# Nanobody variants against a bacterial HNH endonuclease signature motif containing protein

Target sequence: MQAILGDAADGAASQRTSGKRKDELVVSGGEVESFNAEVACSYRGESYRVRDNGAILRCTRLGQRKRPLDDTWTFGTPSASDGYMAISGHKLHRIVATAFHGEQPSKNHVVDHIDTNRRNNRPDNLRWVTRLENILLNPITAKRVEFLYGSIE

Starting nanobody (both chains numbered sequentially): EVQLVESGGGLVQPGGSLRLSCTTSTSLLDFDENGWYRQAPGKQRELVASITSGGITNYADSMKGRFTISRDNARNTVFLEMNNLTTEDTAVYYCNAVKILGPHKELIYWGQGTQVTVSS

Computed backbone of the complex, before any changes:
Amino acid sequence: MQAILGDAADGAASQRTSGKRKDELVVSGGEVESFNAEVACSYRGESYRVRDNGAILRCTRLGQRKRPLDDTWTFGTPSASDGYMAISGHKLHRIVATAFHGEQPSKNHVVDHIDTNRRNNRPDNLRWVTRLENILLNPITAKRVEFLYGSIE
Amino acid sequence: EVQLVESGGGLVQPGGSLRLSCTTSTSLLDFDENGWYRQAPGKQRELVASITSGGITNYADSMKGRFTISRDNARNTVFLEMNNLTTEDTAVYYCNAVKILGPHKELIYWGQGTQVTVSS
């Protein structure tokens, strides 16, 4: 599917990350998911291409050596500390949300996974929410607040 | 939302011709540029031809003189006429539509692709 829908930079085989164990790549370059839209954009000094299936490609910096993951489509790697998908320390959900939903609206906004699956970074599963909204959308946190303070609504 | 559907691919003999069509679900006037790309097995996707909303065309050097891109705004369709085909032209052909959102931001829609096979 990815080969049919096409990568402007690389073929399907080039999407596998070098040096990573196979079980750390939930969706590898050997498995292709369909997509409709792609955004070419910048995020924190890096150029990216971002697909509506949640895949990202970090472009090689102009005039610099290719880094191991440059020009390679990936869904990222889960962070050991919190399980969010990341590329070189940057959270994928923030890159995808910025590409499709615009810049962070304020310092008080975080990106919410609508289906609560931290690995599902499709832009239709992501939204900017305030930190207060994020607390109230988390059922465990909302239940704890209700226990301590009564209903918030 | 925006959908692009390619058609017109198939099997053709060397020296033959094909006309590919790419129909968009919205007006072609919504986009700044349309293009045809191709990808052969084991190779990177490469530009074949593009056309701006103002009618400016661009062709990869190997396609000049053999391929022609055009658009029909009334039918929301972009065409690629391919002549004098060789086995080197065998690939999946994809169309795209590009909307420029800013100096460093583009929104790109891709079609599913249509197979072109040039073989005796």

All structures and outcomes below were computed, and none was tested experimentally.

## 1. H104D+E106Q+I108Y

Introducing H104D+E106Q+I108Y into CDR3 raised predicted binding, and this variant became the parent sequence. The pose shifted, but binder positions 106 and 108 kept their backbone hydrogen bonds to target strand residues A40 and E38. The larger Y108 ring packed against target R49 as well as E38, while D104, like the histidine, only grazed target A40, C41 and S42. No single replacement could yet be credited.

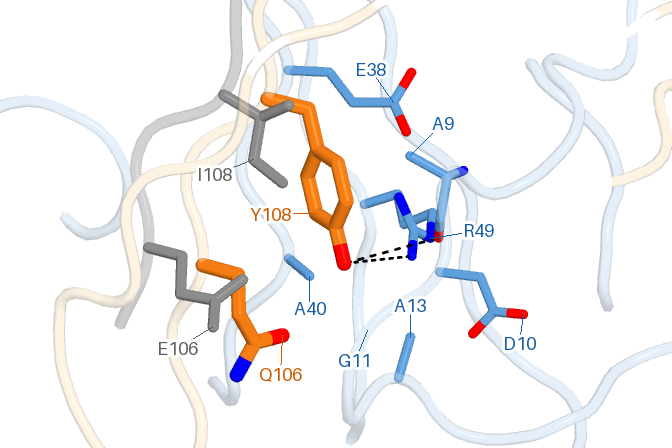
I108Y and E106Q near target E38, A40 and R49, with old side chains gray, new ones orange and target residues blue. In every panel, a dashed line is a polar contact in that particular model; a bond that most other predictions lack is treated as absent in the text.

## 2. E33Q+N96Y+Q106G

E33Q+N96Y+Q106G amounted to a large downgrade in predicted binding. No reliable pose emerged. Binder E33 (CDR1) and N96 (CDR3) had made no consistent target contact. Flexible glycine at 106 may have loosened the backbone pairing with target A40, although the other replacements could have disturbed the nanobody itself.

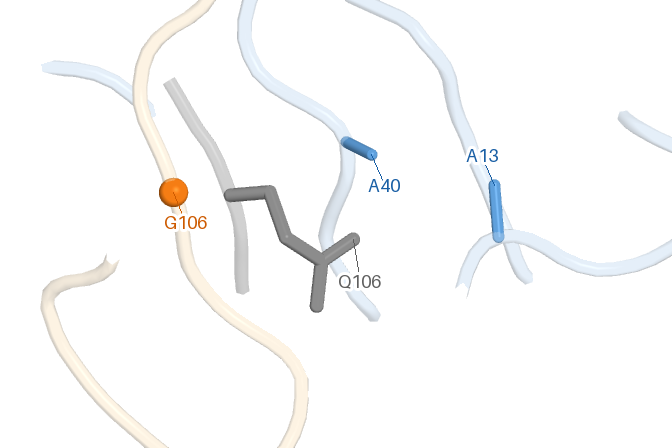
Q106G overlaid on the parent pose, with target A13 and A40.

## 3. G102S+Q106E+Y108I

Against the target, the G102S+Q106E+Y108I form was predicted to perform worse than the parent sequence. CDR3 position 102 had no stable contact with either residue. In a shifted pose, both backbone pairings survived and framework W110 gained a hydrogen bond to target E38, but I108 lacked tyrosine's contact with target R49. A negative charge at 106, near acidic target E38, may also have been unfavorable.

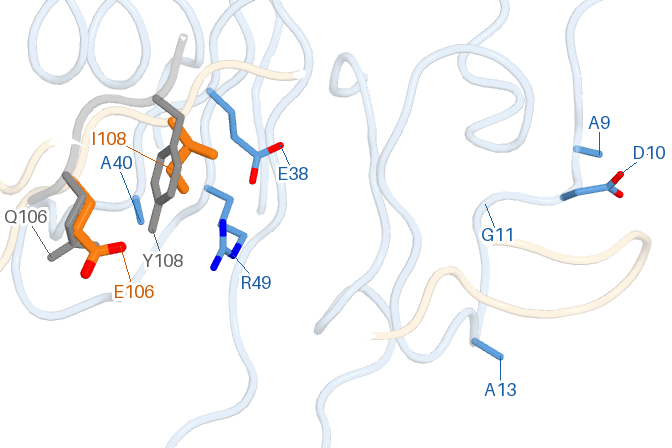
Y108I and Q106E with target E38, A40 and R49.

## 4. Y108I

Introducing Y108I alone left predicted binding essentially intact, and the parent sequence was retained. Isoleucine kept the backbone bond and packing with target E38 but lost target R49, while a shift let binder D104 hydrogen-bond to target S42. The R49 contact thus appeared dispensable, pointing to H104D, E106Q or both as the source of the first gain.

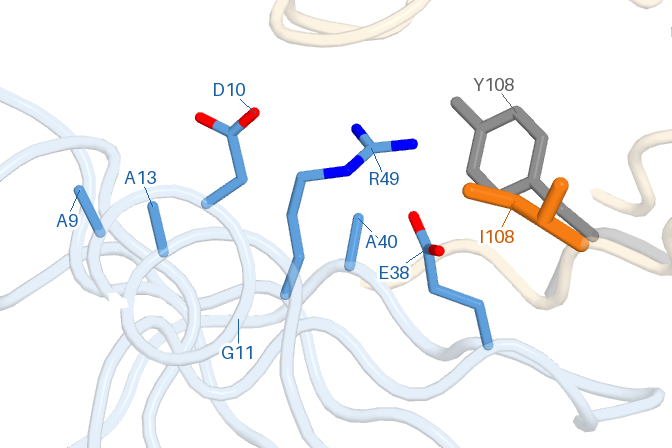
Y108I with target E38, A40 and R49.

## 5. Q106M

Q106M was a downgrade in modelled binding. The pose shifted, yet methionine kept the backbone bond to target A40, so the contacts did not explain the loss. Since the two side chains are similar in length, glutamine's polar amide may have suited this position better than a hydrophobic tip.

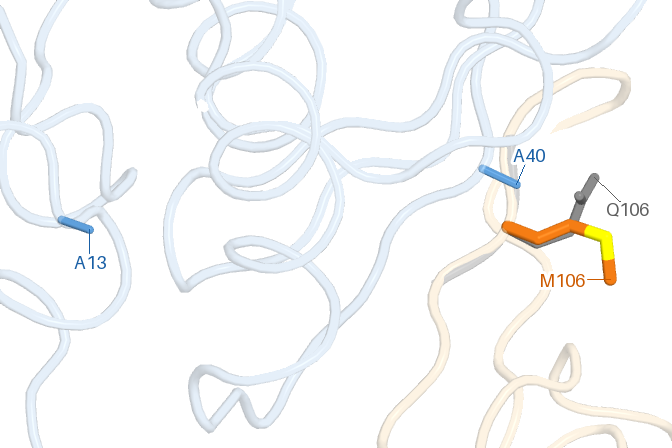
Q106M with target A13 and A40.

## 6. D104H+Q106M+Y108I

The D104H+Q106M+Y108I form fell below the parent sequence in predicted binding. Binder H104 skimmed target A40, C41 and S42 as aspartate had, I108 lost target R49, and M106 added packing against target A40. The decline was consistent with the effect of Q106M alone, despite that extra packing.

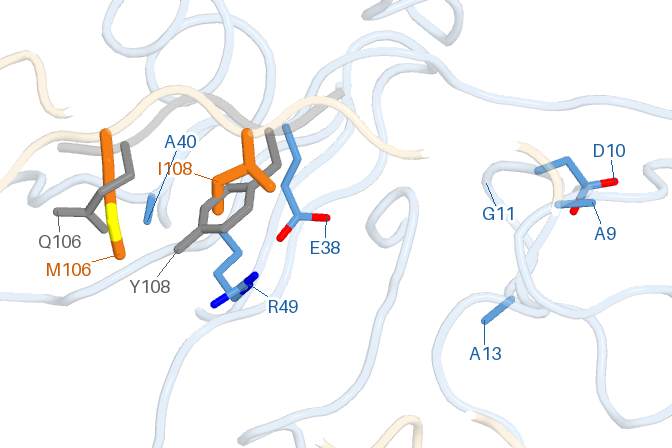
Y108I and Q106M with target E38, A40 and R49.

## 7. D30Y+Q106E+Y108I

Introducing D30Y+Q106E+Y108I lowered predicted binding. CDR1 position 30 formed no lasting target contact before or after. As in variant 3, the backbone pairings held, target R49 was lost and binder W110 hydrogen-bonded to target E38. Because Y108I alone was neutral, the shared Q106E was the likeliest cause, though it was never isolated.

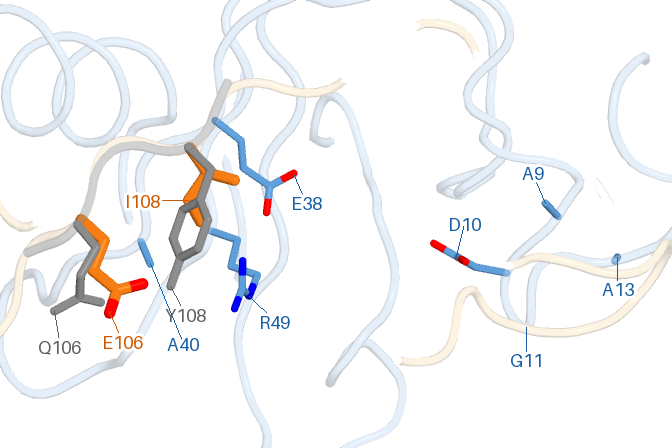
Y108I and Q106E beside target E38, A40 and R49.

## 8. N96S+D104E+Y109Q

N96S+D104E+Y109Q represented a severe downgrade in computed binding. The nanobody adopted a different pose, in which none of the three CDR3 positions touched the target consistently. Binder Y109 had packed against target A37, and polar glutamine was plausibly a poor partner for that methyl group, but the effects could not be separated.

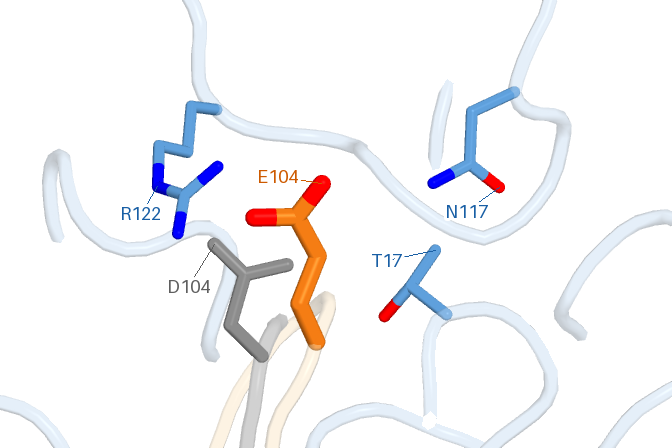
D104E with target T17, N117 and R122, the parent binder being superposed on the variant's pose.

## 9. N96Q+D104N+K105V

The N96Q+D104N+K105V form was predicted to perform far worse than the parent sequence. It could not be placed reliably on the target. Binder K105 had lain against target V39 and A99 and hydrogen-bonded to the backbone of A99, a helix residue. Valine has neither that reach nor a side-chain donor, a plausible cause, although N96Q and D104N may have contributed.

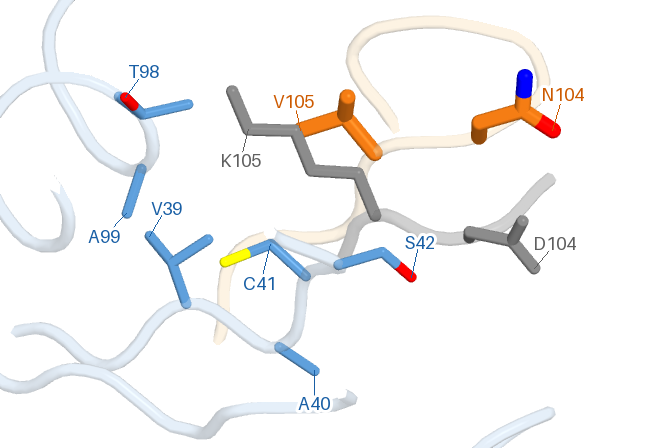
K105V and D104N overlaid on the parent pose, with target V39, S42, T98 and A99.

## 10. Y109I

Introducing Y109I raised predicted binding, and the replacement was carried into the parent sequence. Both side chains packed against target A37, but compact, branched isoleucine may have fitted this small hydrophobic contact better. In the shifted pose, binder D104 hydrogen-bonded to target S42, K105 also bonded to the target T98 backbone, and Q106 packed against target A40.

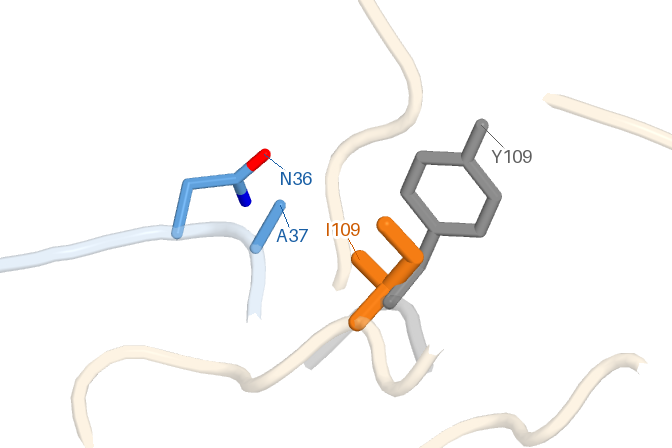
Y109I with target N36 and A37.

## 11. L107W+Y108G+I109R

L107W+Y108G+I109R was a major downgrade in predicted binding. The nanobody moved to another pose, losing the contacts of position 108 with target E38 and R49 and of 109 with target A37. Binder L107 had brushed target A37, E38 and V39, whereas W107 only grazed target G30. Bulk, flexibility and charge introduced together probably disrupted the strand pairing.

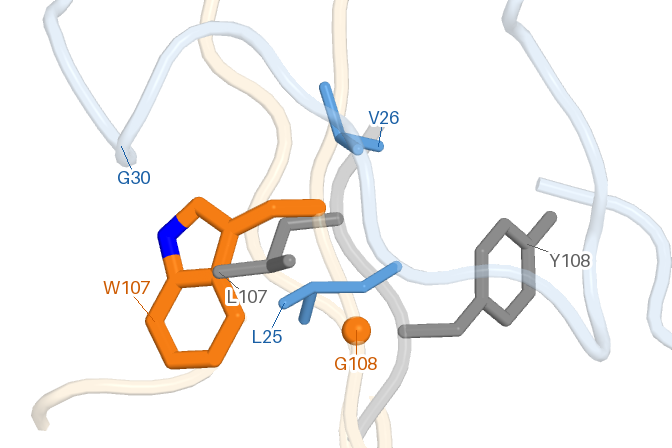
Y108G and L107W with target L25, V26 and G30, the parent binder being superposed on the variant's pose.

## 12. D104L

Against the target, the D104L form was modelled on a par with the parent sequence, which was kept. Leucine gave up the hydrogen bond to target S42 and made only glancing contact with target A40, C41 and S42. That bond evidently contributed little.

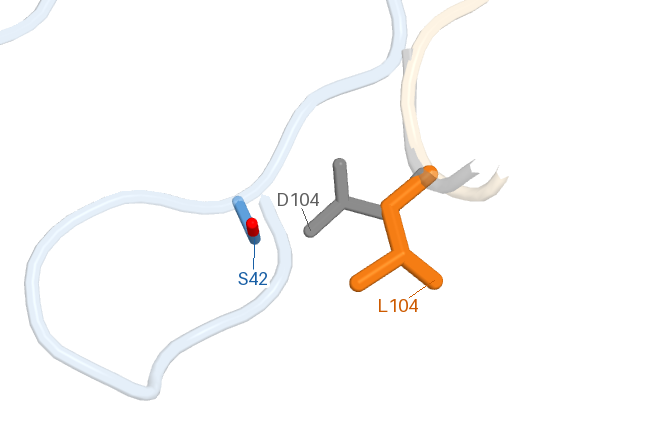
D104L with target S42.

## 13. D104R+L107K+Y108S

Introducing D104R+L107K+Y108S sharply lowered predicted binding. No dependable pose was obtained. The replacements added two positive charges to CDR3 and removed the ring that had packed against target E38 and R49. Loss of nonpolar bulk at binder positions 107 and 108 may have destabilized the paired strand.

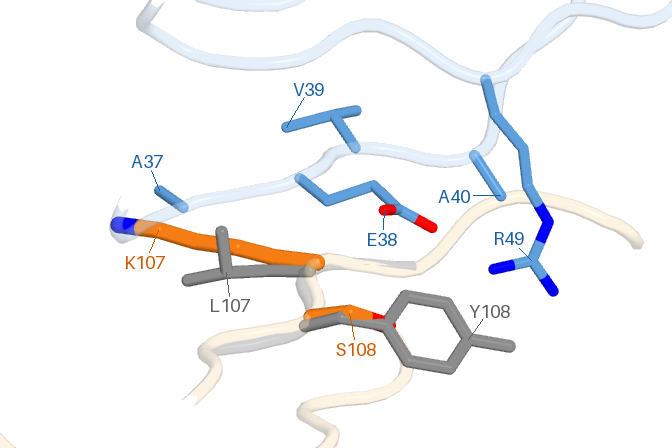
Y108S and L107K overlaid on the parent pose, with target A37, E38, V39, A40 and R49.

## 14. D104S

D104S counted as a neutral replacement for predicted binding and was not adopted. Serine, like leucine, lost the bond to target S42 and lay loosely by target A40, C41 and S42. Tolerance of such different side chains suggested that binder position 104 was peripheral.

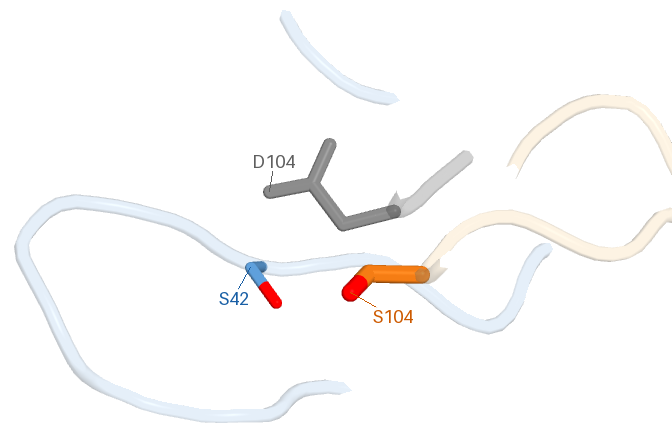
D104S with target S42.

## 15. D104S+K105R+Y108N

The D104S+K105R+Y108N form performed worse than the parent sequence in the predictions. Binder R105 kept the bonds to the target T98 and A99 backbone but no longer packed against target V39 and A99, and N108 retained only its backbone bond to target E38. Binder L107 gained packing on target V39, while V2 lost its bond to target N36 and I109 left target A37. With D104S neutral alone, reduced packing at 105 or 108 was the likely cause.

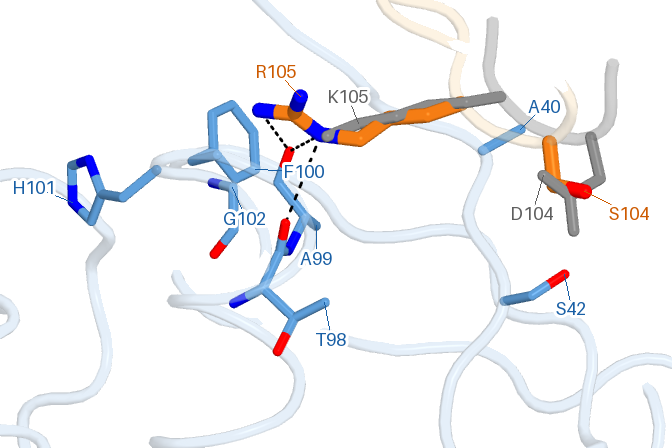
K105R and D104S with target A40, S42, T98 and A99.

## 16. Q106V+L107K+Y108W

Introducing Q106V+L107K+Y108W greatly reduced predicted binding. Both backbone pairings persisted, and packing appeared between binder V106 and target I4, binder K107 and target V39, and binder W108 and target I4, L5, A8 and A40. However, target R49, N36, A37 and F35 lost their contacts with binder positions 108, 2, 109 and 110, respectively. Packing against the target's N-terminal segment apparently did not compensate for those losses.

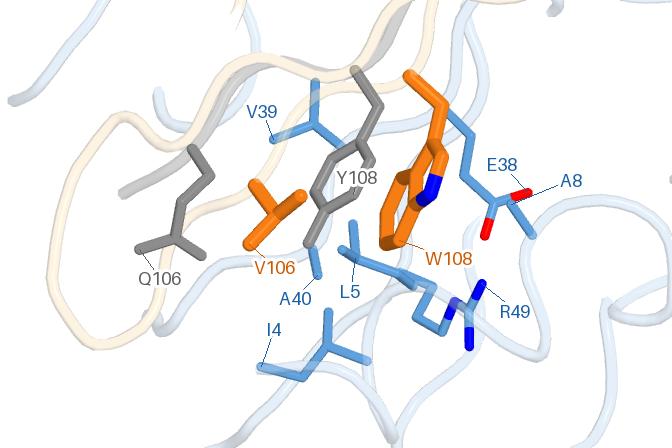
Y108W and Q106V with target I4, L5, A8, E38, A40 and R49.

## 17. D104H+Q106W+Y108I

D104H+Q106W+Y108I was a steep downgrade in predicted binding. The variant had no well-defined pose. Position 104 had tolerated other residues and Y108I had been neutral in an earlier parent sequence, so bulky tryptophan at 106, where the binder paired with target A40, was the most likely cause.

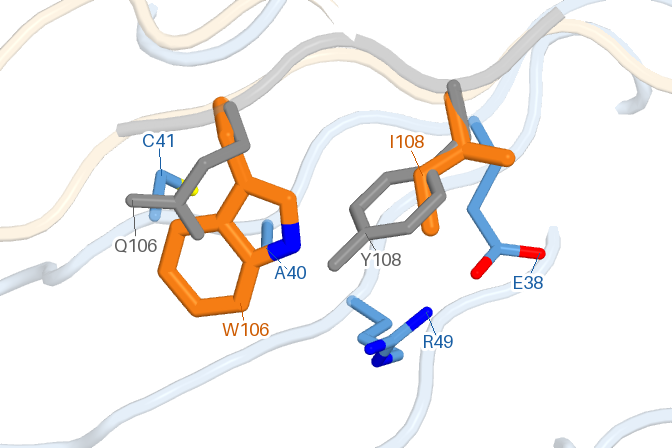
Y108I and Q106W overlaid on the parent pose, with target E38, A40, C41 and R49.

## Best design and target preferences

The best design was variant 10, carrying H104D+E106Q+I108Y+Y109I. Its predicted binding far exceeded that of the starting nanobody, and its interface was modelled with confidence.

Final sequence: EVQLVESGGGLVQPGGSLRLSCTTSTSLLDFDENGWYRQAPGKQRELVASITSGGITNYADSMKGRFTISRDNARNTVFLEMNNLTTEDTAVYYCNAVKILGPDKQLYIWGQGTQVTVSS

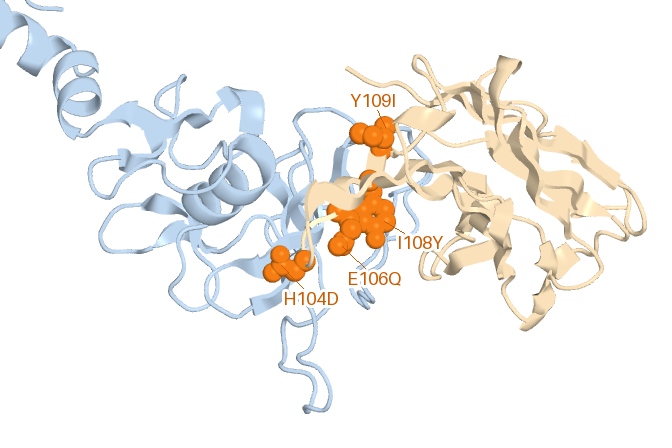
The final complex, with the target pale blue, the binder pale orange and side chains that differ from the start as orange spheres.

The predictions favored an extended CDR3 and adjoining framework running alongside target F35 to A40, with backbone bonds from binder Q106, Y108 and W110 to target A40, E38 and N36. Binder W110 also packed against target F35, while V2 and Q112 hydrogen-bonded to target N36 and F35.

Among binder side chains, the predictions favored lysine at 105, to lie against target V39 and reach the T98 and A99 backbone, and neutral, polar glutamine at 106. Position 108 accepted tyrosine or isoleucine against target E38, and 109 preferred isoleucine to tyrosine against target A37. Position 104 tolerated aspartate, leucine or serine.

The predictions argued against methionine at 106 and, from combined replacements only, against other departures from Q106, small residues or tryptophan at 108, polar residues at 109, and changes to N96, K105 or L107. Two like-charge pairs, binder E1 near target D52 and binder R45 near target R51, remained as untested possible liabilities.